Q: What are the target and the starting binder?

A: The target is the tRNA methylase TrmL from Oceanospirillales: MDIIPVIIYEHFKKPDHMQEEFACIGLTNPKSASNLGSVLRAAGCFGADEVWYHGNRIEYAKKYATDTQLAAERVALVKVESFIEQKPIDVKLVCVELTVGATPLAEFTHPEKALYVFGPEDGSISQEVVSKADAVVYIPTHDCLNLAATANIVLYDRATKRNLVSRSDEQIIDSRDRNNVTKI

The starting design is a 68-residue minibinder: MRLLVIEPPNATPAEARERARLYASPEAQAALREQLASDPELRRLAREGRLRVYEVAPDGELFRVPVR

Predicted complex (target, then binder):
């Protein structure tokens, strides 16, 4: 007992008040490994902390998608059983869904700590989750967007409105393809 | 068998997997599970997002453990 509690206790003894920002993507019963990979790339590019998913449809595709190498080095890909039950209390639940009465994304003020839940490719977020959302937002379009496209737009909007990515020349150079030497 | 790990909120997936390996013994796992079940402060920290509790599968897949 003492070895394990002492190690854990010392490791977590220090207050960590620097965890002010938290962005997590929640995927409802996703189907496509390609969509999942694209969401993970978006999360890495925009600095989201985790990608959660539930459901079992993706498990077969994950096991046989070895050449895709899901980009999980910086962003945890985490299976959950319930968004509601496993969301930390101070994280806001933001459902991204074409629901009557939802807030257009452009008008939305992103909370400091958020779990953004998206519906599956072939359905919607459950009514239980929507009913418990702190906000429901949508992207005005003429037709529905692909899951990964929707996630990219939401994360871009968050990063922009909360100033989460440096706009410096150094950041441009550090983030671009090494062959990109274009000039204005 | 999935291995329980308790991580700070800024831990990377690689760090969580490494801690799982470090505490993989049955004795360490039993102690971790007992402490999580019996320590209200650990559960409070997890509910507040100040700890992340995962299980790590043999293939490295991460599962979030519900904490109430």
């Amino acid at each position: 007992m003492d070895i394990i509690p002492v190690i854990i206790y010392e490791h977590f003894k220090k207050p960590d008040h620097m965890q002010e920002e938290f962005a997590c993507i929640g995927l409802t019963n996703p189907k496509s490994a390609s969509n999942l990979g694209s969401v993970l790339r978006a999360a890495g590019c925009f600095g989201a902390d985790e990608v959660w998913y539930h459901g079992n449809r993706i498990e077969y595709a994950k096991k046989y998608a070895t050449d895709t190498q899901l980009a999980a080095e910086r962003v945890a890909l985490v299976k959950v059983e319930s968004f509601i039950e496993q969301k930390p209390i101070d994280v806001k639940l933001v459902c991204v869904e074409l629901t009557v009465g939802a807030t257009p994304l452009a008008e939305f003020t992103h909370p400091e700590k958020a779990l953004y839940v998206f519906g599956p490719e072939d359905g919607s977020i459950s009514q239980e989750v929507v009913s418990k959302a702190d906000a429901v937002v949508y992207i005005p379009t003429h037709d529905c967007l692909n899951l990964a496209a929707t996630a990219n737009i939401v994360l871009y909007d968050r990063a922009t409105k909360r100033n989460l990515v440096s706009r410096s020349d150094e950041q441009i150079i550090d983030s671009r393809d090494r062959n990109n030497v274009t000039k204005i | 068998m999935r291995l329980l790990v308790i991580e700070p909120p800024n831990a990377t997936p690689a760090e969580a997997r490494e801690r799982a390996r470090l505490y993989a013994s049955p004795e360490a796992q039993a102690a971790l599970r007992e402490q999580l079940a019996s320590d209200p402060e650990l559960r409070r920290l997890a509910r507040e997002g100040r700890l992340r509790v995962y299980e790590v599968a043999p293939d490295g897949e991460l599962f979030r453990v519900p904490v109430r």

Q: Where do they meet?

A: The binder's third strand runs along target V78 and K79, near E50, W52 and Q86. Its first helix meets target residues 73 to 76, and its first strand approaches F12. All structures and binding outcomes here are computed, not measured.

Q: The first candidate is E7D/P9K/E48D. Binder E7 grazes target F12, P9 rests on Q19, and E48 brushes P88 and D90. What happens?

A: Computed binding goes down, and no reliable pose emerges. Losing the proline may loosen its loop, but the mutations cannot be judged separately.

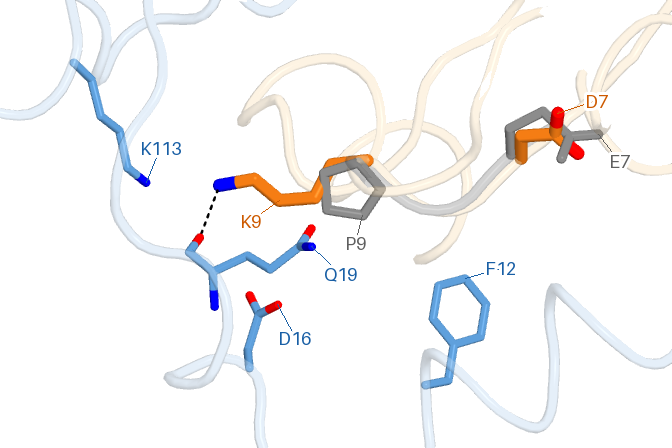
P9K and E7D near target F12, D16 and Q19, with old side chains gray, new ones orange and target residues blue. Here and below, any dashes link polar atoms that lie close in one sampled model; the text follows the consensus of the predictions, so the two can differ.

Q: What about Y54H? This second-strand tyrosine hydrogen-bonds to target E50 and lies against V78.

A: It comes out ahead in the prediction and becomes the best design so far. H54 only skims V78, the hydrogen bond is gone, and binder L32 leaves target I4, so the contacts do not explain the gain.

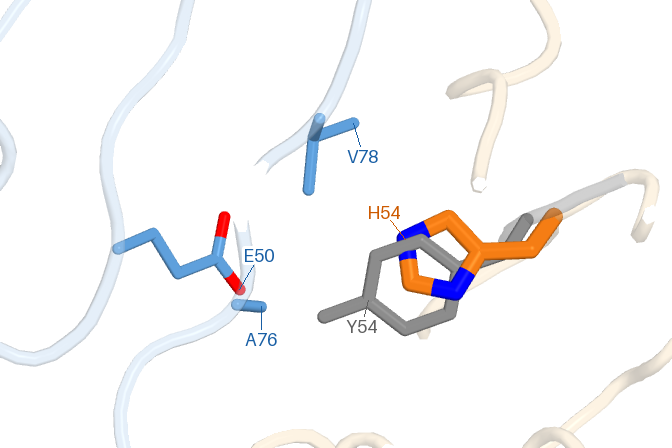
Y54H beside target E50, A76 and V78.

Q: Next is P13Y/E41Y/L62V. Binder P13 sits against target E73, R74 and A76, and E41 against Y9. L62 touches V78 and shares a backbone hydrogen bond with K79.

A: The calculation strongly disfavors it and finds no dependable pose. Tyrosine may crowd proline's spot, or valine may cover V78 poorly, but neither is isolated here.

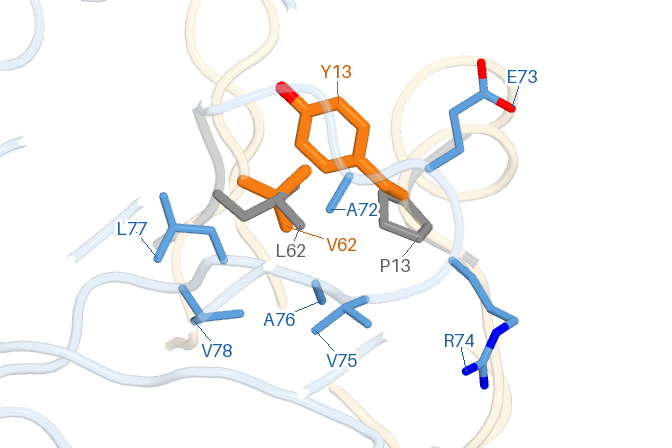
P13Y and L62V, laid onto the earlier pose, along target residues 72 to 78.

Q: And R52V/E61D/F63Y? Binder R52 forms a salt bridge with target E50, and F63 rests on K79. E61 pairs with K62 and hydrogen-bonds to Y53, but lies near the like-charged E59.

A: The set is predicted to destabilize the complex. D61 keeps K62, Y63 keeps K79, and binder D59 gains a salt bridge to target K63. However, V52 makes no lasting contact and the Y53 bond disappears; either loss could contribute.

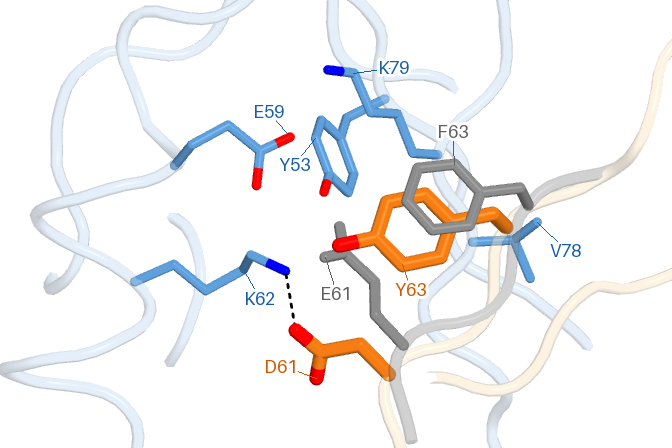
E61D and F63Y near target Y53, E59, K62 and K79.

Q: How does L62Y fare, replacing the leucine against target V78 and K79?

A: Computed binding falls sharply, with no convincing pose. A large polar ring probably fits badly where the two strands meet.

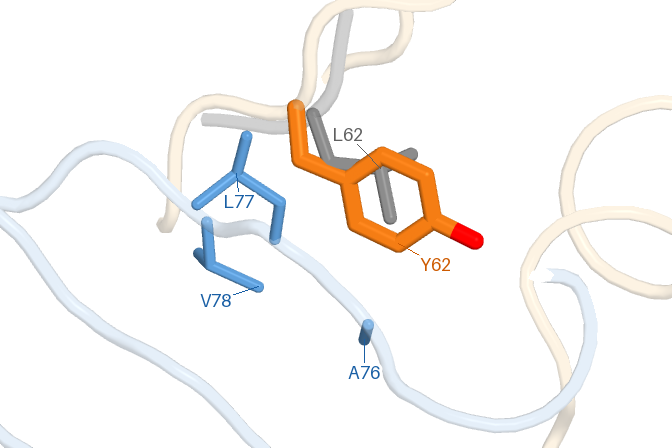
L62Y, laid onto the earlier pose, beside target A76, L77 and V78.

Q: What does E61S do to the glutamate among target Y53, E59 and K62?

A: The calculation favors it, and it is carried forward. S61 hydrogen-bonds to K62, while binder R68 gains a salt bridge with target E85. A small hydroxyl plausibly serves the lysine without repelling E59.

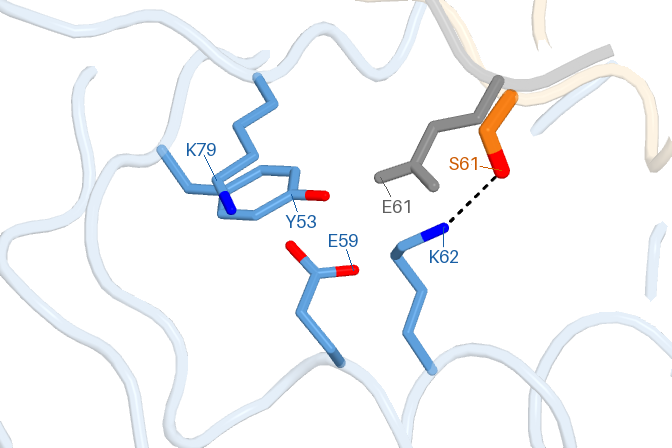
E61S among target Y53, E59 and K62.

Q: Then R64H? This third-strand arginine pairs with target E50, touches V78 and V80, and makes backbone hydrogen bonds with K79 and Q86.

A: It comes out far behind in the prediction. H64 keeps the backbone bonds and contacts W52, V80 and Q86, but loses E50 and V78. Arginine's reach or charge may matter beside this acidic spot.

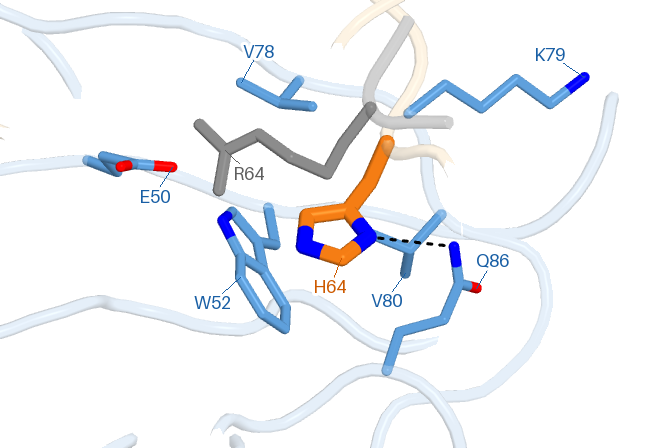
R64H among target E50, W52, V78, K79, V80 and Q86.

Q: Binder I6, on the first strand, only grazes target F12. What about I6T?

A: Computed binding drops steeply, and the pose becomes uncertain. So light a contact hardly explains that; a polar group might disturb the binder's own hydrophobic packing.

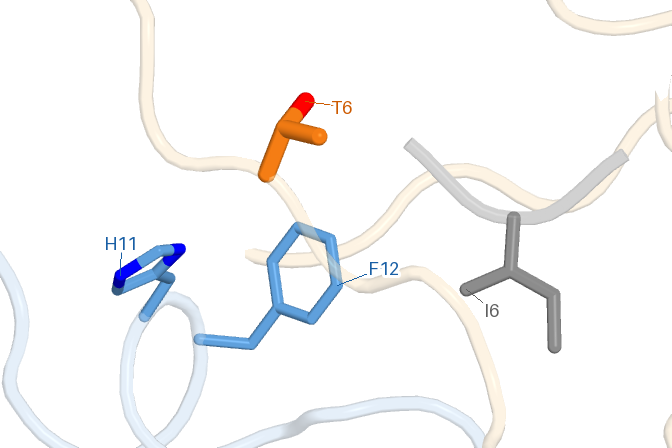
I6T, laid onto the earlier pose, near target H11 and F12.

Q: And I6V, at that same spot by F12?

A: The prediction is essentially unchanged, so I6 stays. V6 brushes target I8. Valine resembles threonine in shape, suggesting that nonpolar character matters more here than length.

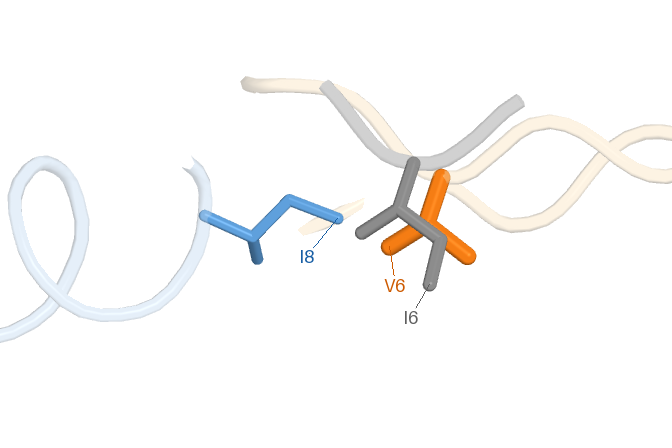
I6V near target I8.

Q: What about S61N, where serine hydrogen-bonds to target K62?

A: It is heavily disfavored by the calculation. N61 still bonds to K62, so the contacts leave this unexplained. Being neutral is apparently not enough, and serine's compactness may count.

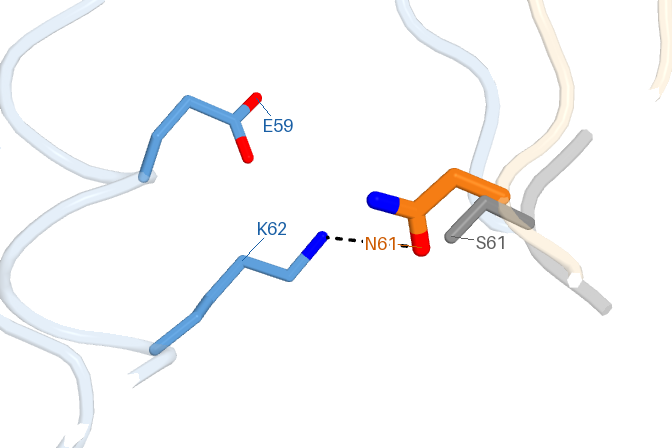
S61N beside target E59 and K62.

Q: Next is R52K, at the arginine that leans on target E50 and pairs with its charge.

A: Computed binding goes up, making this the best design so far. K52 keeps the salt bridge without the additional packing. Lysine may deliver the charge with less bulk, though the contacts show nothing gained.

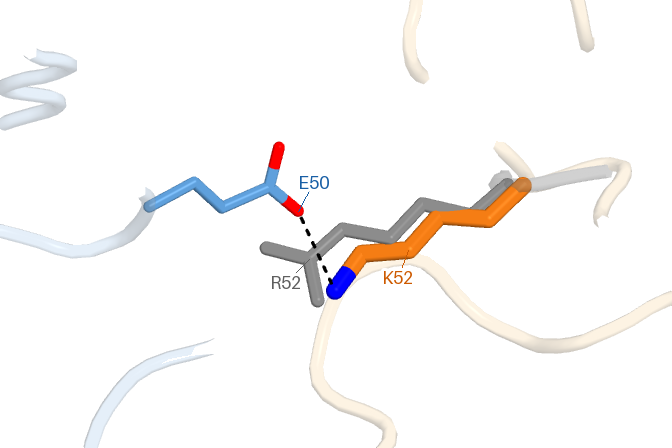
R52K facing target E50.

Q: How about P13R? In the current design, this first-helix proline rests on target A76.

A: It is predicted to destabilize the complex greatly. R13 leaves A76 and only skims T66, although binder L45 gains target Y9. A long, charged chain seems a poor substitute for the compact ring.

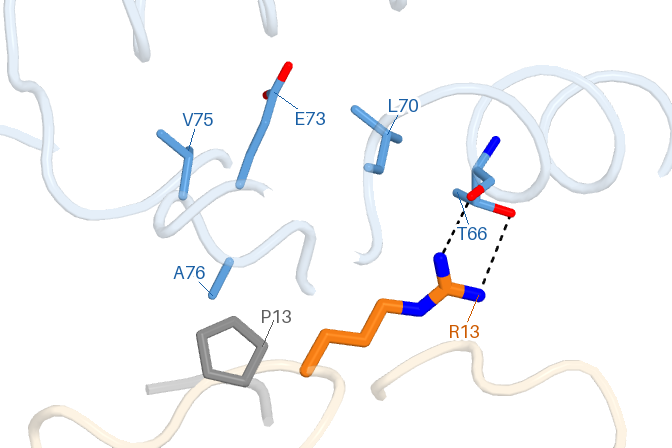
P13R near target T66, E73, V75 and A76.

Q: What about E7L/E48R/P66Q? Binder E7 brushes target F12, E48 brushes P88 and D90, and loop residue P66 lies against E81 and Q86.

A: This candidate comes out ahead in the prediction, and all three mutations are kept. Q66 hydrogen-bonds to E85 and contacts Q86, R48 still grazes P88 and D90, and L7 has no persistent contact. Binder R47 gains a backbone bond with target I89, H54 settles on V78, and R64 trades E50 and V78 for W52. The new hydrogen bonds may help, but no single mutation can take credit.

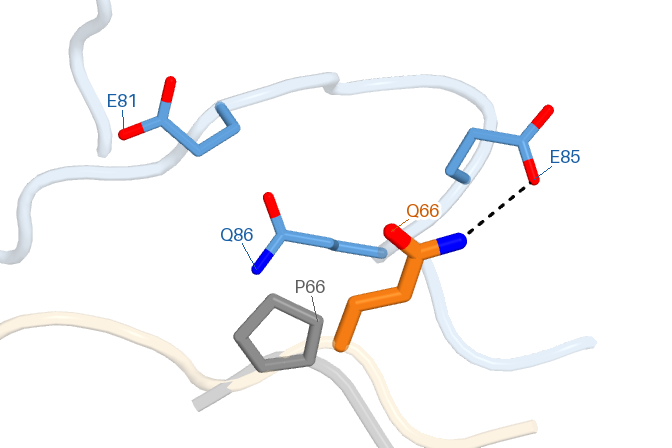
P66Q beside target E81, E85 and Q86.

Q: And E34M, at a second-helix position with no stable target contact?

A: Computed binding holds about level, so E34 stays. M34 makes no lasting contact either. Binder R19, Y23 and L42 pick up target I8, I4 and Y9, respectively, without evident benefit.

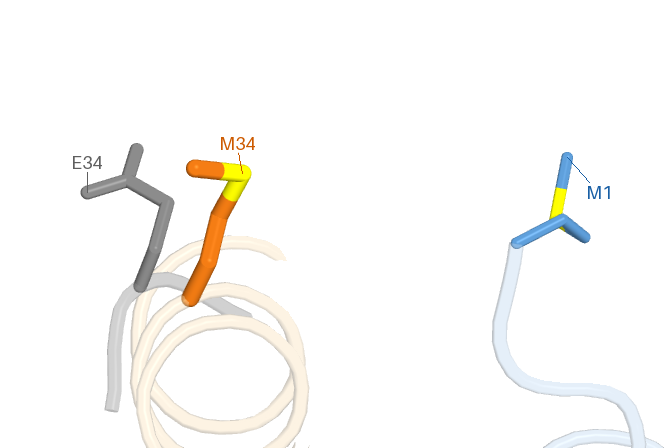
E34M with target M1.

Q: What does P13L do, with the proline now nestled against target E73, R74, V75 and A76?

A: It falls far behind in the prediction. L13 only brushes E73 and A76, and a new salt bridge from binder R48 to target D90 does not compensate. Since leucine is nonpolar too, proline's shape or rigidity probably matters.

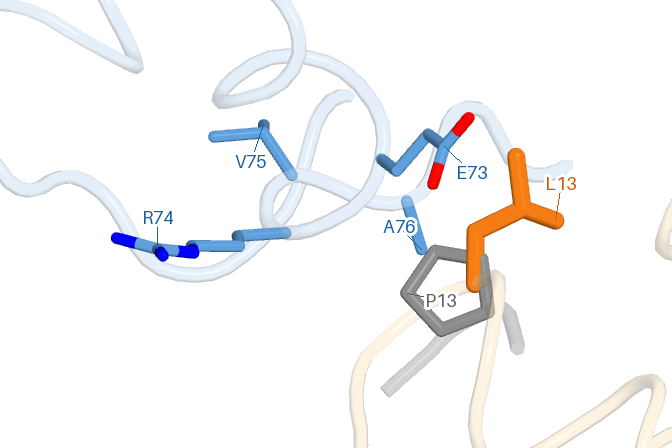
P13L against target E73, R74, V75 and A76.

Q: And L62I, where leucine touches target V78 and bonds through its backbone to K79?

A: Computed binding goes down. I62 keeps both contacts, so they offer no explanation. Branching next to the backbone may subtly worsen the fit.

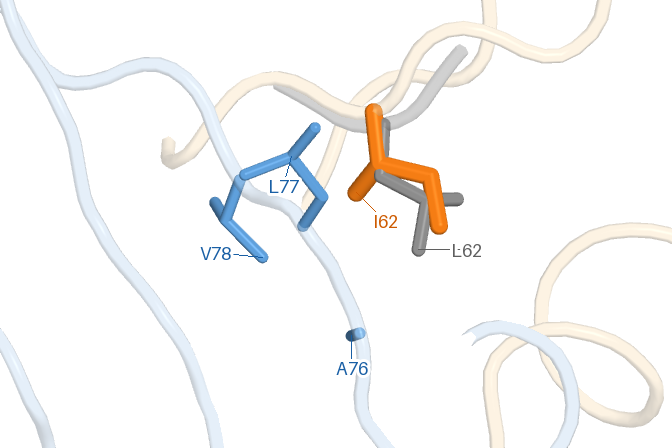
L62I beside target A76, L77 and V78.

Q: Which design is best overall?

A: The one carrying E7L/E48R/R52K/Y54H/E61S/P66Q. It has a confidently modelled interface and comes out far ahead of the start in the prediction: MRLLVILPPNATPAEARERARLYASPEAQAALREQLASDPELRRLARRGRLKVHEVAPDGSLFRVQVR

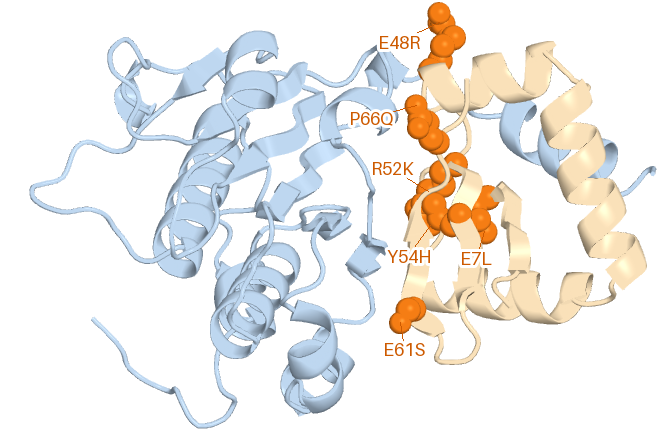
The final complex, target pale blue and binder pale orange, with side chains that differ from the start as orange spheres.

Q: What does this target want from a binder?

A: The predictions favor a strand that hydrogen-bonds to the target backbone at K79, with binder L62 against V78, F63 against K79, and R64 reaching W52, V80 and Q86. Around it, they favor a compact proline at binder 13 against target residues 73 to 76, lysine at 52 facing E50, histidine at 54 by V78, serine at 61 by K62, and a nonpolar residue at 6. Glutamine at 66 appears to suit E85, though it is tested only alongside other mutations.

They disfavor arginine or leucine at 13, tyrosine or isoleucine at 62, histidine at 64, asparagine at 61 and threonine at 6. Even a substitution that preserves the contacts can lower computed binding.